# Mutating a minibinder against a Rosoideae START-like protein

The target is a putative START-like domain-containing protein from Rosoideae.

Target sequence: MAQIAKIESHAELKSSAEKFYGFFKNNMSSFVQMFPQIFKNFEVVGGGEIRAGSVTKWTYDIGEGVMAAKIKIQALDDGNTSITFLVFEGDLLKVYNSFKAKLQLTKAGNGGSIVKWTLEFEKANANSPDPKIYAEQAIKVSKGIDAYLGRA

Starting minibinder: PEIPESLDFSNFTPEDLEAFREEWAALEEAYERGEATLYSIVSFAFRYMDLEDNDDLFDELFDLFGDNAQ

Computed backbone of the complex, before any changes:
């Protein structure tokens, strides 16, 4: 019986939890300009601001060629500074029967924060790998955003 | 601005170093015209952060080019 598996990654950031979360929530369209090595296109279906239930379309290259995905913003929790992304269509679902990513910011000492990415997935095949590259790239993107926020 | 001597290129292939130098020159030219953007600085640092393996690459680039960035 297949089970949901989970991997996590985290990093310390200089930005506050609220500042990082607010930027991430409101500026995903900027990722194509900030991180063009990974993000090739981004679209909110129907336009408008991101909210719970929003459907987004992404084109990206995580180092294995250009891929496409439709991702639902399954939850946005401003109070706990977290976002849950549900991948419901795309190339990733050839490898995984289900795939979610959760961004969580928590307060750290000195006014900074800790970013945590949790990937929850069910492998489609016994040979499907753990999605470590996604966790690694999520942390790198987070560090890039943090540096930008320290200077913007 | 000159490429800082503190940067460690030991993990760069010759191709990586050539690309780095070309992109550095492009960023420097944009900076001199007042056209460097914060996004372009982030993008450059992100591209090379694994090879240089130094979170300080963002800070160093922002210190050098960030005053005129948009």
């Amino acid at each position: 019986m297949a089970q949901i598996a989970k991997i996590e990654s985290h990093a310390e950031l200089k930005s506050s939890a609220e500042k990082f979360y607010g930027f991430f929530k409101n500026n995903m369209s900027s990722f194509v300009q900030m991180f063009p090595q990974i993000f090739k296109n981004f679209e909110v279906v129907g336009g408008g601001e991101i909210r719970a239930g929003s459907v987004t379309k992404w084109t990206y290259d995580i180092g294995e060629g250009v891929m496409a995905a439709k991702i639902k913003i399954q939850a946005l929790d401003d109070g706990n500074t977290s976002i849950t992304f549900l991948v419901f269509e795309g190339d990733l679902l050839k490898v995984y029967n289900s795939f979610k990513a959760k961004l969580q910011l928590t307060k750290a000492g000195n006014g900074g924060s800790i970013v945590k990415w949790t990937l929850e997935f069910e492998k489609a095949n016994a040979n499907s790998p753990d999605p470590k590259i996604y966790a690694e790239q999520a942390i790198k993107v987070s560090k890039g955003i943090d540096a930008y926020l320290g200077r913007a | 601005p000159e490429i800082p001597e503190s940067l460690d290129f030991s993990n760069f292939t010759p191709e990586d170093l050539e690309a780095f130098r070309e992109e550095w020159a492009a960023l420097e030219e944009a900076y001199e015209r007042g056209e460097a953007t914060l996004y372009s600085i982030v993008s450059f640092a992100f591209r090379y952060m694994d090879l240089e393996d130094n979170d300080d690459l963002f800070d160093e680039l922002f210190d050098l080019f960030g005053d005129n960035a948009q």

Nothing here is measured: structures and binding effects alike are computational predictions.

## Arg47 to Leu

Here is the call for arginine 47 to leucine: predicted binding is sharply down from the starting design, our first running best. Binder Arg47, on helix 2, lies against target Gln37, and the mutant has no reliable docking position. A long, polar side chain probably suits that glutamine better than a branched hydrocarbon does.

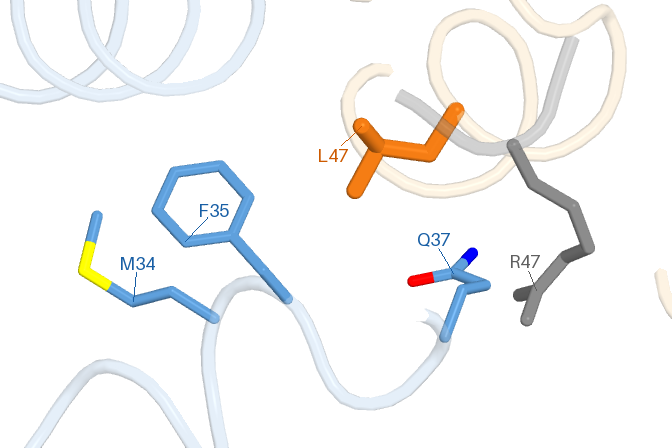
Arginine 47 to leucine, overlaid on the earlier pose near target Met34, Phe35 and Gln37, with the old side chain gray, the new one orange and target residues blue. The close-ups each come from a single predicted structure, whose polar contacts are dashed; a bond that most other predictions lack is treated as absent in the text.

## Val42 to Pro, Phe46 to Leu, Arg47 to Lys, Phe62 to Leu

Introduced together, valine 42 to proline, phenylalanine 46 to leucine, arginine 47 to lysine and phenylalanine 62 to leucine give a predicted affinity that is badly compromised. The complex becomes uncertain. In the running best, Val42 meets target Met34, Phe35, Gly144 and Tyr148, and both phenylalanines cover hydrophobic surface. Proline could distort helix 2 and leucines would cover less, but I cannot separate these effects.

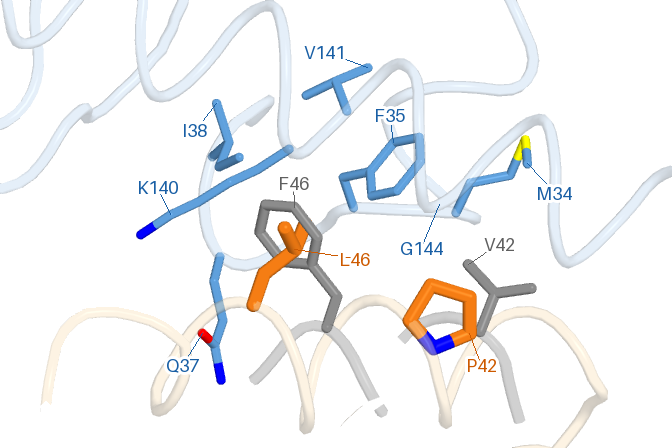
Phenylalanine 46 to leucine and valine 42 to proline, with target Met34, Phe35, Ile38 and Val141.

## Tyr39 to Phe, Phe58 to Tyr

The binder takes two mutations, tyrosine 39 to phenylalanine and phenylalanine 58 to tyrosine, and the computed outcome is a steep decline. Tyr39 normally hydrogen-bonds to target Ser30 and touches Gln33, Met34 and Tyr148, while Phe58, on helix 3, covers target Gly144 and Ala147. Phenylalanine cannot make that hydrogen bond, which may matter, though the mutant offers no trustworthy pose to check.

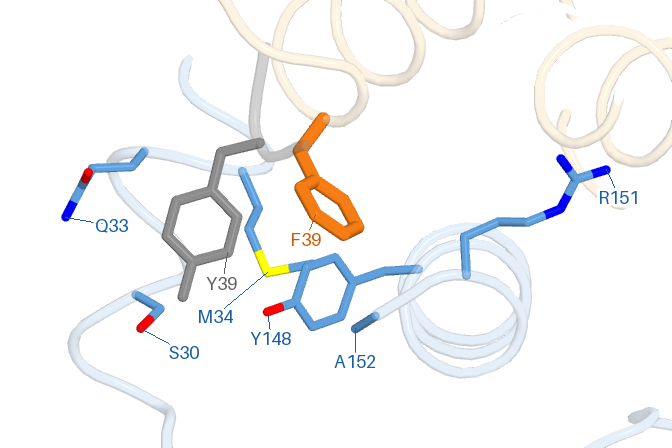
Tyrosine 39 to phenylalanine, overlaid on the earlier pose beside target Ser30, Gln33, Met34 and Tyr148.

## Tyr39 to Gln, Phe62 to His

Looking at tyrosine 39 to glutamine with phenylalanine 62 to histidine, the predicted verdict is strongly unfavorable. Phe62 had rested on target Ala147, Tyr148 and Arg151, so both mutations put smaller, more polar groups around target Tyr148. Either could explain why no convincing complex forms.

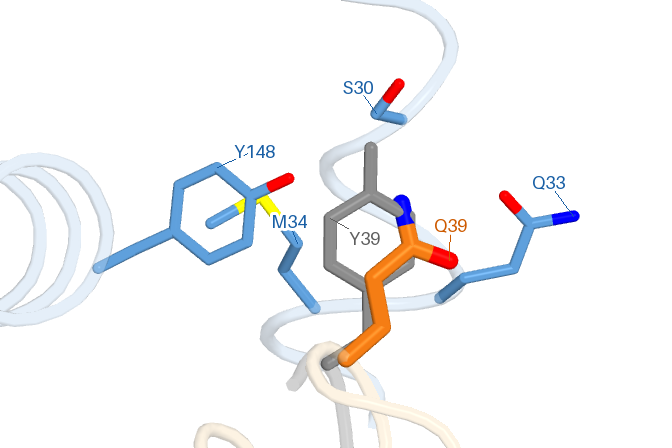
Tyrosine 39 to glutamine, with target Ser30, Gln33, Met34 and Tyr148.

## Ser43 to Leu, Phe62 to Trp

For serine 43 to leucine plus phenylalanine 62 to tryptophan, the call is that modelled binding is far down. Binder Ser43 sits against target Pro36, with a backbone hydrogen bond to Gln37. Both replacements add bulk, so I suspect crowding, but the mutant's placement is too uncertain to say where.

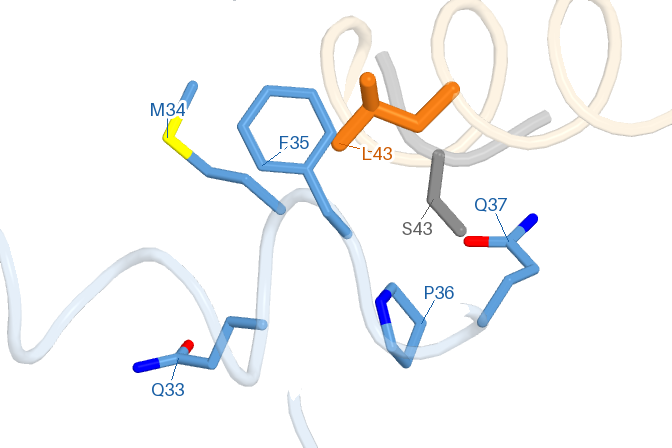
Serine 43 to leucine, overlaid on the earlier pose by target Met34, Pro36 and Gln37.

## Phe46 to His

On its own, phenylalanine 46 to histidine leaves predicted affinity severely compromised. The binder's phenyl ring nestles among target Phe35, Ile38, Val141 and Lys140; with histidine there is no dependable pose. This largely greasy patch presumably gives too little back for stripping water from a polar ring.

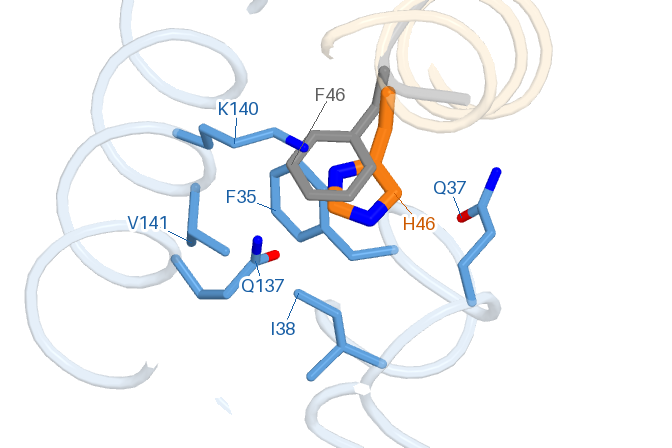
Phenylalanine 46 to histidine, overlaid on the earlier pose among target Phe35, Ile38, Lys140 and Val141.

## Arg47 to Thr, Asp63 to Glu

Next come arginine 47 to threonine and aspartate 63 to glutamate, and the expected outcome for binding is a large decline. The docking is again unresolved. Threonine may be too short to reach target Gln37, while glutamate keeps the charge but could misalign the salt bridge from binder Asp63 to target Arg151.

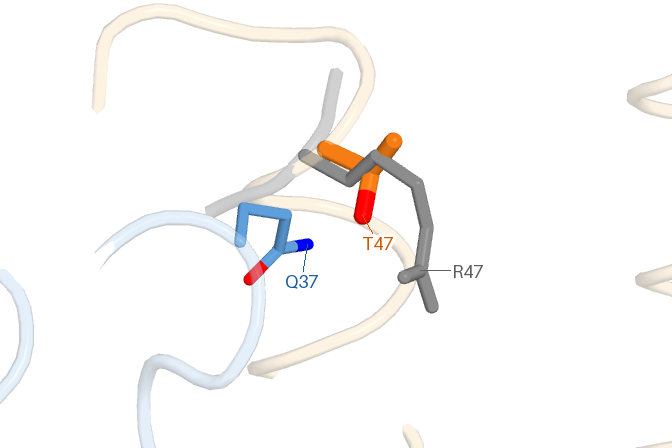
Arginine 47 to threonine, overlaid on the earlier pose next to target Gln37.

## Arg47 to His, Asp59 to Tyr

With arginine 47 to histidine and aspartate 59 to tyrosine, the computed verdict is very unfavorable. Binder Asp59 forms salt bridges with target Lys14 and Arg151, which tyrosine cannot replace, and histidine lacks arginine's reach toward target Gln37. Either loss might leave the binder without a settled position, as it is here.

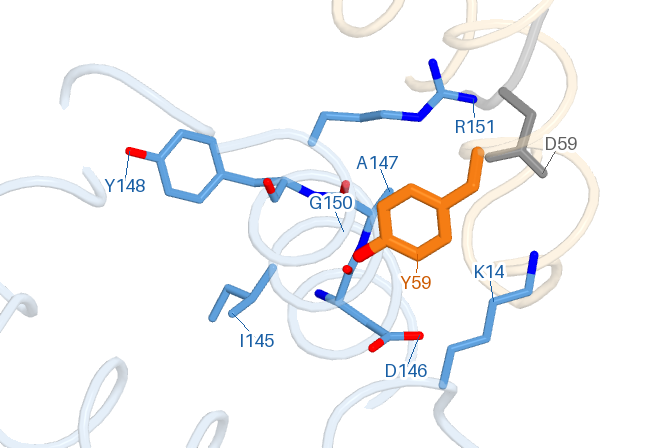
Aspartate 59 to tyrosine, overlaid on the earlier pose near target Lys14, Ala147 and Arg151.

## Arg47 to Lys, Phe58 to Tyr

The call for arginine 47 to lysine with phenylalanine 58 to tyrosine is that predicted binding is up, and this mutant becomes the running best. Lys47 still meets target Gln37, Tyr58 still covers target Gly144 and Ala147, and binder Phe62 loses touch with target Tyr148. Those contacts do not explain the gain, though the long cation and flat ring are both preserved. Each mutation appeared in an earlier losing mutant, so neither is harmful in every setting.

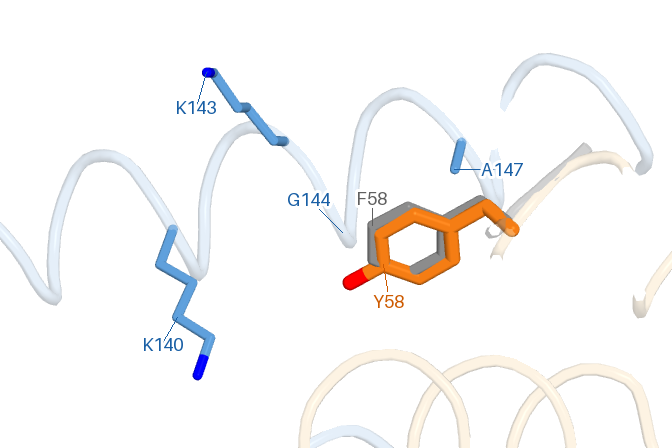
Phenylalanine 58 to tyrosine, with target Lys140, Lys143, Gly144 and Ala147.

## Leu38 to Tyr

Introduced into the binder, leucine 38 to tyrosine gives an improved predicted affinity and is carried forward. This helix 2 position touches target Tyr148 and Ala152 before and after, and the broader ring plausibly covers them better. The gain comes despite binder Phe62 slipping off target Ala147.

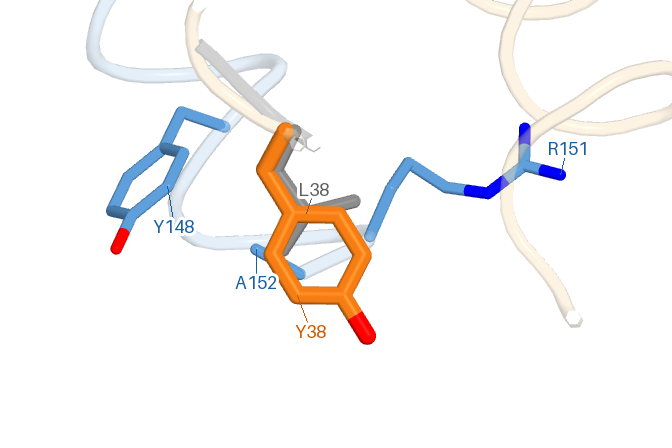
Leucine 38 to tyrosine, with target Tyr148, Arg151 and Ala152.

## Tyr39 to Glu

One mutation is made, tyrosine 39 to glutamate, and the modelled outcome is a decline. Glu39 keeps target Gln33 and Met34 but gives up Tyr148 and the hydrogen bond to Ser30. Binder Val42 picks up target Met34, apparently too little compensation for a carboxylate left without a hydrogen-bond partner on the target.

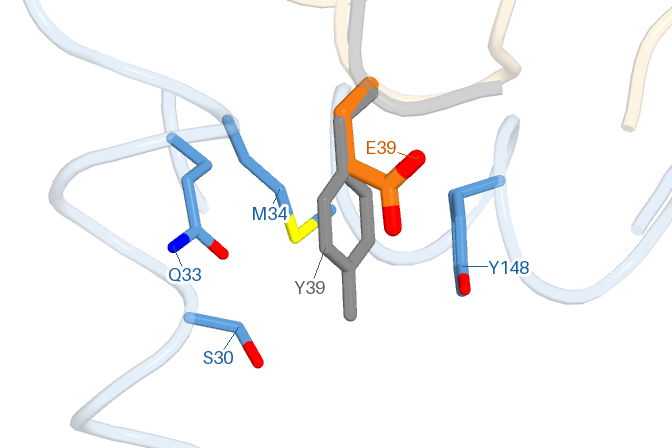
Tyrosine 39 to glutamate, with target Ser30, Gln33, Met34 and Tyr148.

## Tyr38 to Pro, Tyr39 to Glu, Lys47 to Leu, Tyr58 to Phe

Looking at tyrosine 38 to proline, tyrosine 39 to glutamate, lysine 47 to leucine and tyrosine 58 to phenylalanine, the predicted verdict is heavily unfavorable. No credible pose remains. The mutant removes the binder's rings from beside target Tyr148 at positions 38 and 39, and puts leucine opposite target Gln37 again, so there are several suspects.

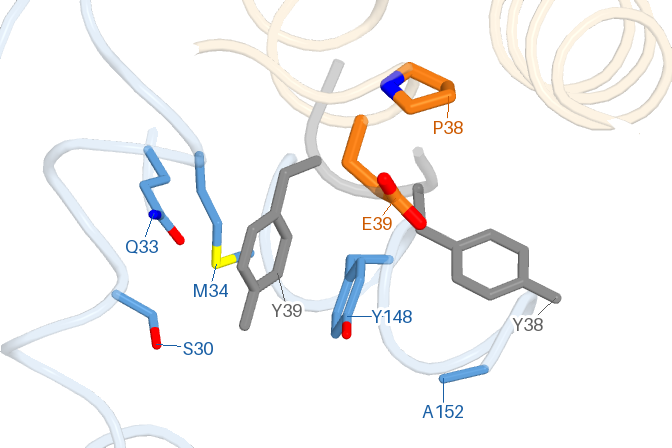
Tyrosine 39 to glutamate and tyrosine 38 to proline, with target Ser30, Met34, Tyr148 and Ala152.

## Glu22 to Arg, Tyr39 to Glu, Ser43 to Ala, Met49 to Ile

Here is the call for glutamate 22 to arginine, tyrosine 39 to glutamate, serine 43 to alanine and methionine 49 to isoleucine: predicted binding is up, and all four enter the running best.

This time Glu39 hydrogen-bonds to target Tyr148 and packs against it, along with Gln33 and Met34, although Ser30 is lost. Ala43 keeps what serine has by this stage: contact with target Pro36 and a backbone-to-backbone hydrogen bond with Met34. Ile49 just grazes target Lys140, which Met49 no longer held steadily, and position 22 on helix 1 stays clear of the target. Binder Val42 gains target Met34, and Phe46 adds a backbone hydrogen bond with target Lys140.

Since Glu39 alone lost ground, its companions probably adjust the fit so that the carboxylate finds a partner. Alanine's liking for helices could help, but no single mutation can take the credit.

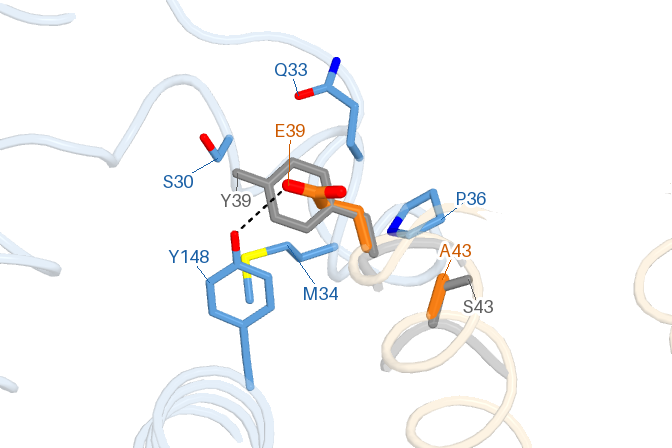
Tyrosine 39 to glutamate and serine 43 to alanine, with target Gln33, Met34, Pro36 and Tyr148.

## Glu28 to Asp, Tyr48 to Phe

Together, glutamate 28 to aspartate and tyrosine 48 to phenylalanine give a computed affinity that is essentially conserved, and neither is kept. These positions, on helices 1 and 2, make no lasting target contact in either form. Binder Val42 gains a contact with target Gly144, to no evident benefit.

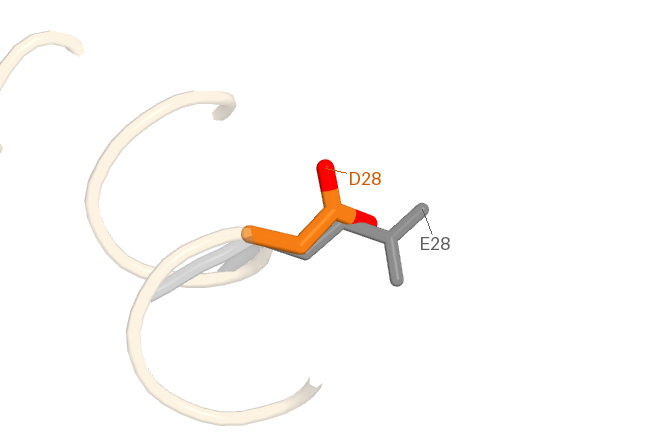
Glutamate 28 to aspartate, with no target residue close enough to draw.

## Ala36 to Val, Glu60 to Gln

The binder receives alanine 36 to valine and glutamate 60 to glutamine, and the predicted outcome is no real change. Neither the loop position 36 nor position 60 on helix 3 engages the target, before or after, which fits the result. The running best stands.

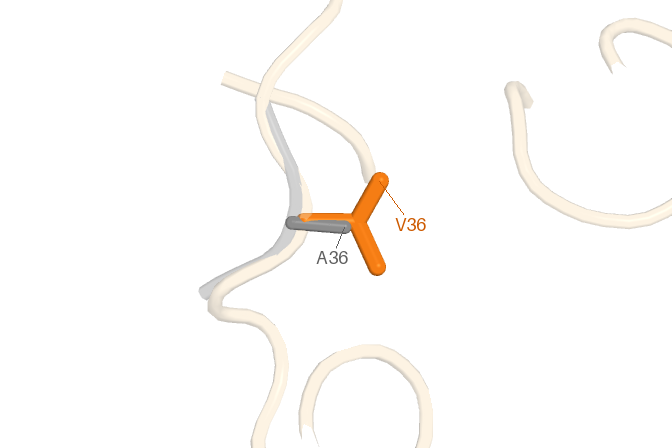
Alanine 36 to valine, with no target residue nearby.

## Arg33 to Asn

For arginine 33 to asparagine, the expected binding verdict is neutral, and the mutation is left behind. Neither side chain at this helix 1 position holds on to the target, so the lost charge seems unimportant.

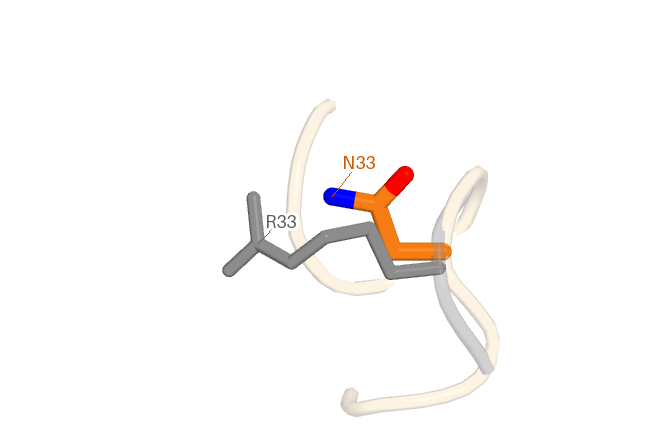
Arginine 33 to asparagine, with no target residue within drawing range.

## Asn54 to Asp

The call for asparagine 54 to aspartate is that modelled binding is sharply down. Binder Asn54 has no persistent target contact, yet the mutant cannot be placed with confidence, so the contacts offer no explanation. Perhaps another negative charge unsettles the already acidic loop between helices 2 and 3.

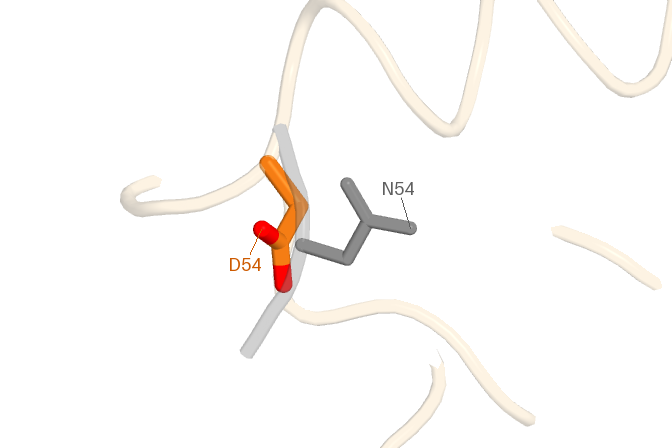
Asparagine 54 to aspartate, with no target residue near enough to show.

## Leu7 to Phe, Glu39 to Gly, Ala43 to Ile, Lys47 to Leu

In combination, leucine 7 to phenylalanine, glutamate 39 to glycine, alanine 43 to isoleucine and lysine 47 to leucine give a greatly compromised predicted affinity. The binding mode is undefined. Leu7 lies in a loop off the interface, but Gly39 forfeits the side-chain bond to target Tyr148, Ile43 may crowd target Pro36, and Leu47 repeats an earlier liability. Their shares cannot be told apart.

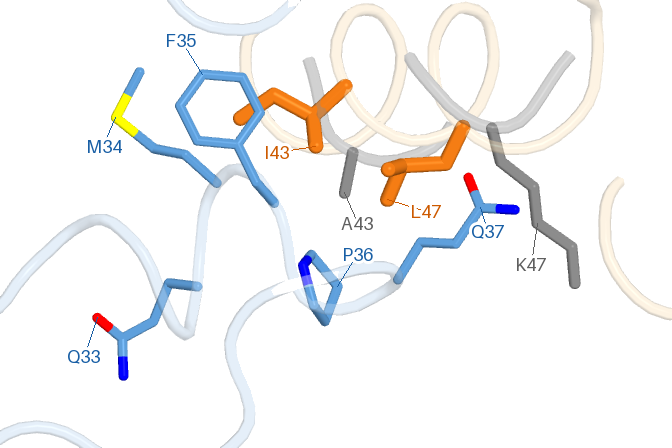
Alanine 43 to isoleucine and lysine 47 to leucine, overlaid on the earlier pose by target Met34, Pro36 and Gln37.

## The overall best and what the target wants

The best design carries Arg22, Tyr38, Glu39, Ala43, Lys47, Ile49 and Tyr58. Its predicted binding is far better than the starting design's, and its modelled interface is well defined.

Final minibinder: PEIPESLDFSNFTPEDLEAFRREWAALEEAYERGEATYESIVAFAFKYIDLEDNDDLYDELFDLFGDNAQ

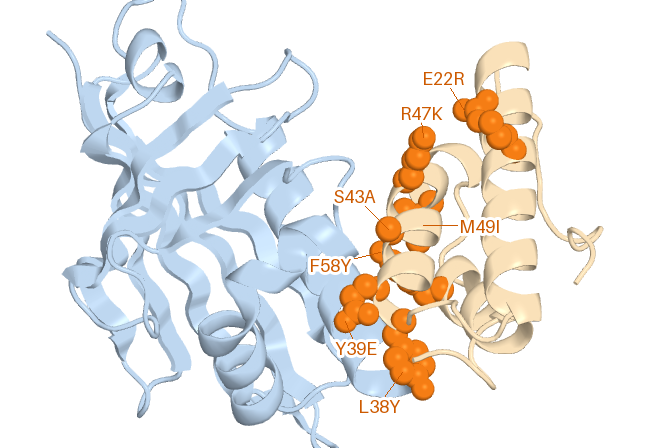
The final complex, with the target pale blue, the binder pale orange and side chains that differ from the start as orange spheres.

The predictions favor a hydrophobic center on binder helix 2: Val42 against target Met34, Phe35 and Tyr148, and Phe46 against target Phe35, Ile38, Lys140 and Val141. Around it they favor tyrosine at 38, over target Tyr148 and Ala152, a small residue at 43 beside target Pro36, and a long cation at 47 along target Gln37. Position 39 seems to need a side chain that finds a hydrogen bond, either tyrosine to target Ser30 or, with suitable accompanying mutations, glutamate to target Tyr148.

On helix 3, the favored design lays an aromatic ring at 58 over target Gly144 and Ala147, and Phe62 against target Arg151. Acids answer the target's positive charges, with Asp59 and Asp63 pairing with Arg151 and, from helix 2, Asp50 with Lys140, though none is tested alone.

The clearest things to avoid, each costly by itself in the predictions, are histidine at 46, leucine at 47 and aspartate at 54. Proline in helix 2, bulk at 43 and replacements of Phe62 also look risky, but that evidence comes only from combined mutations.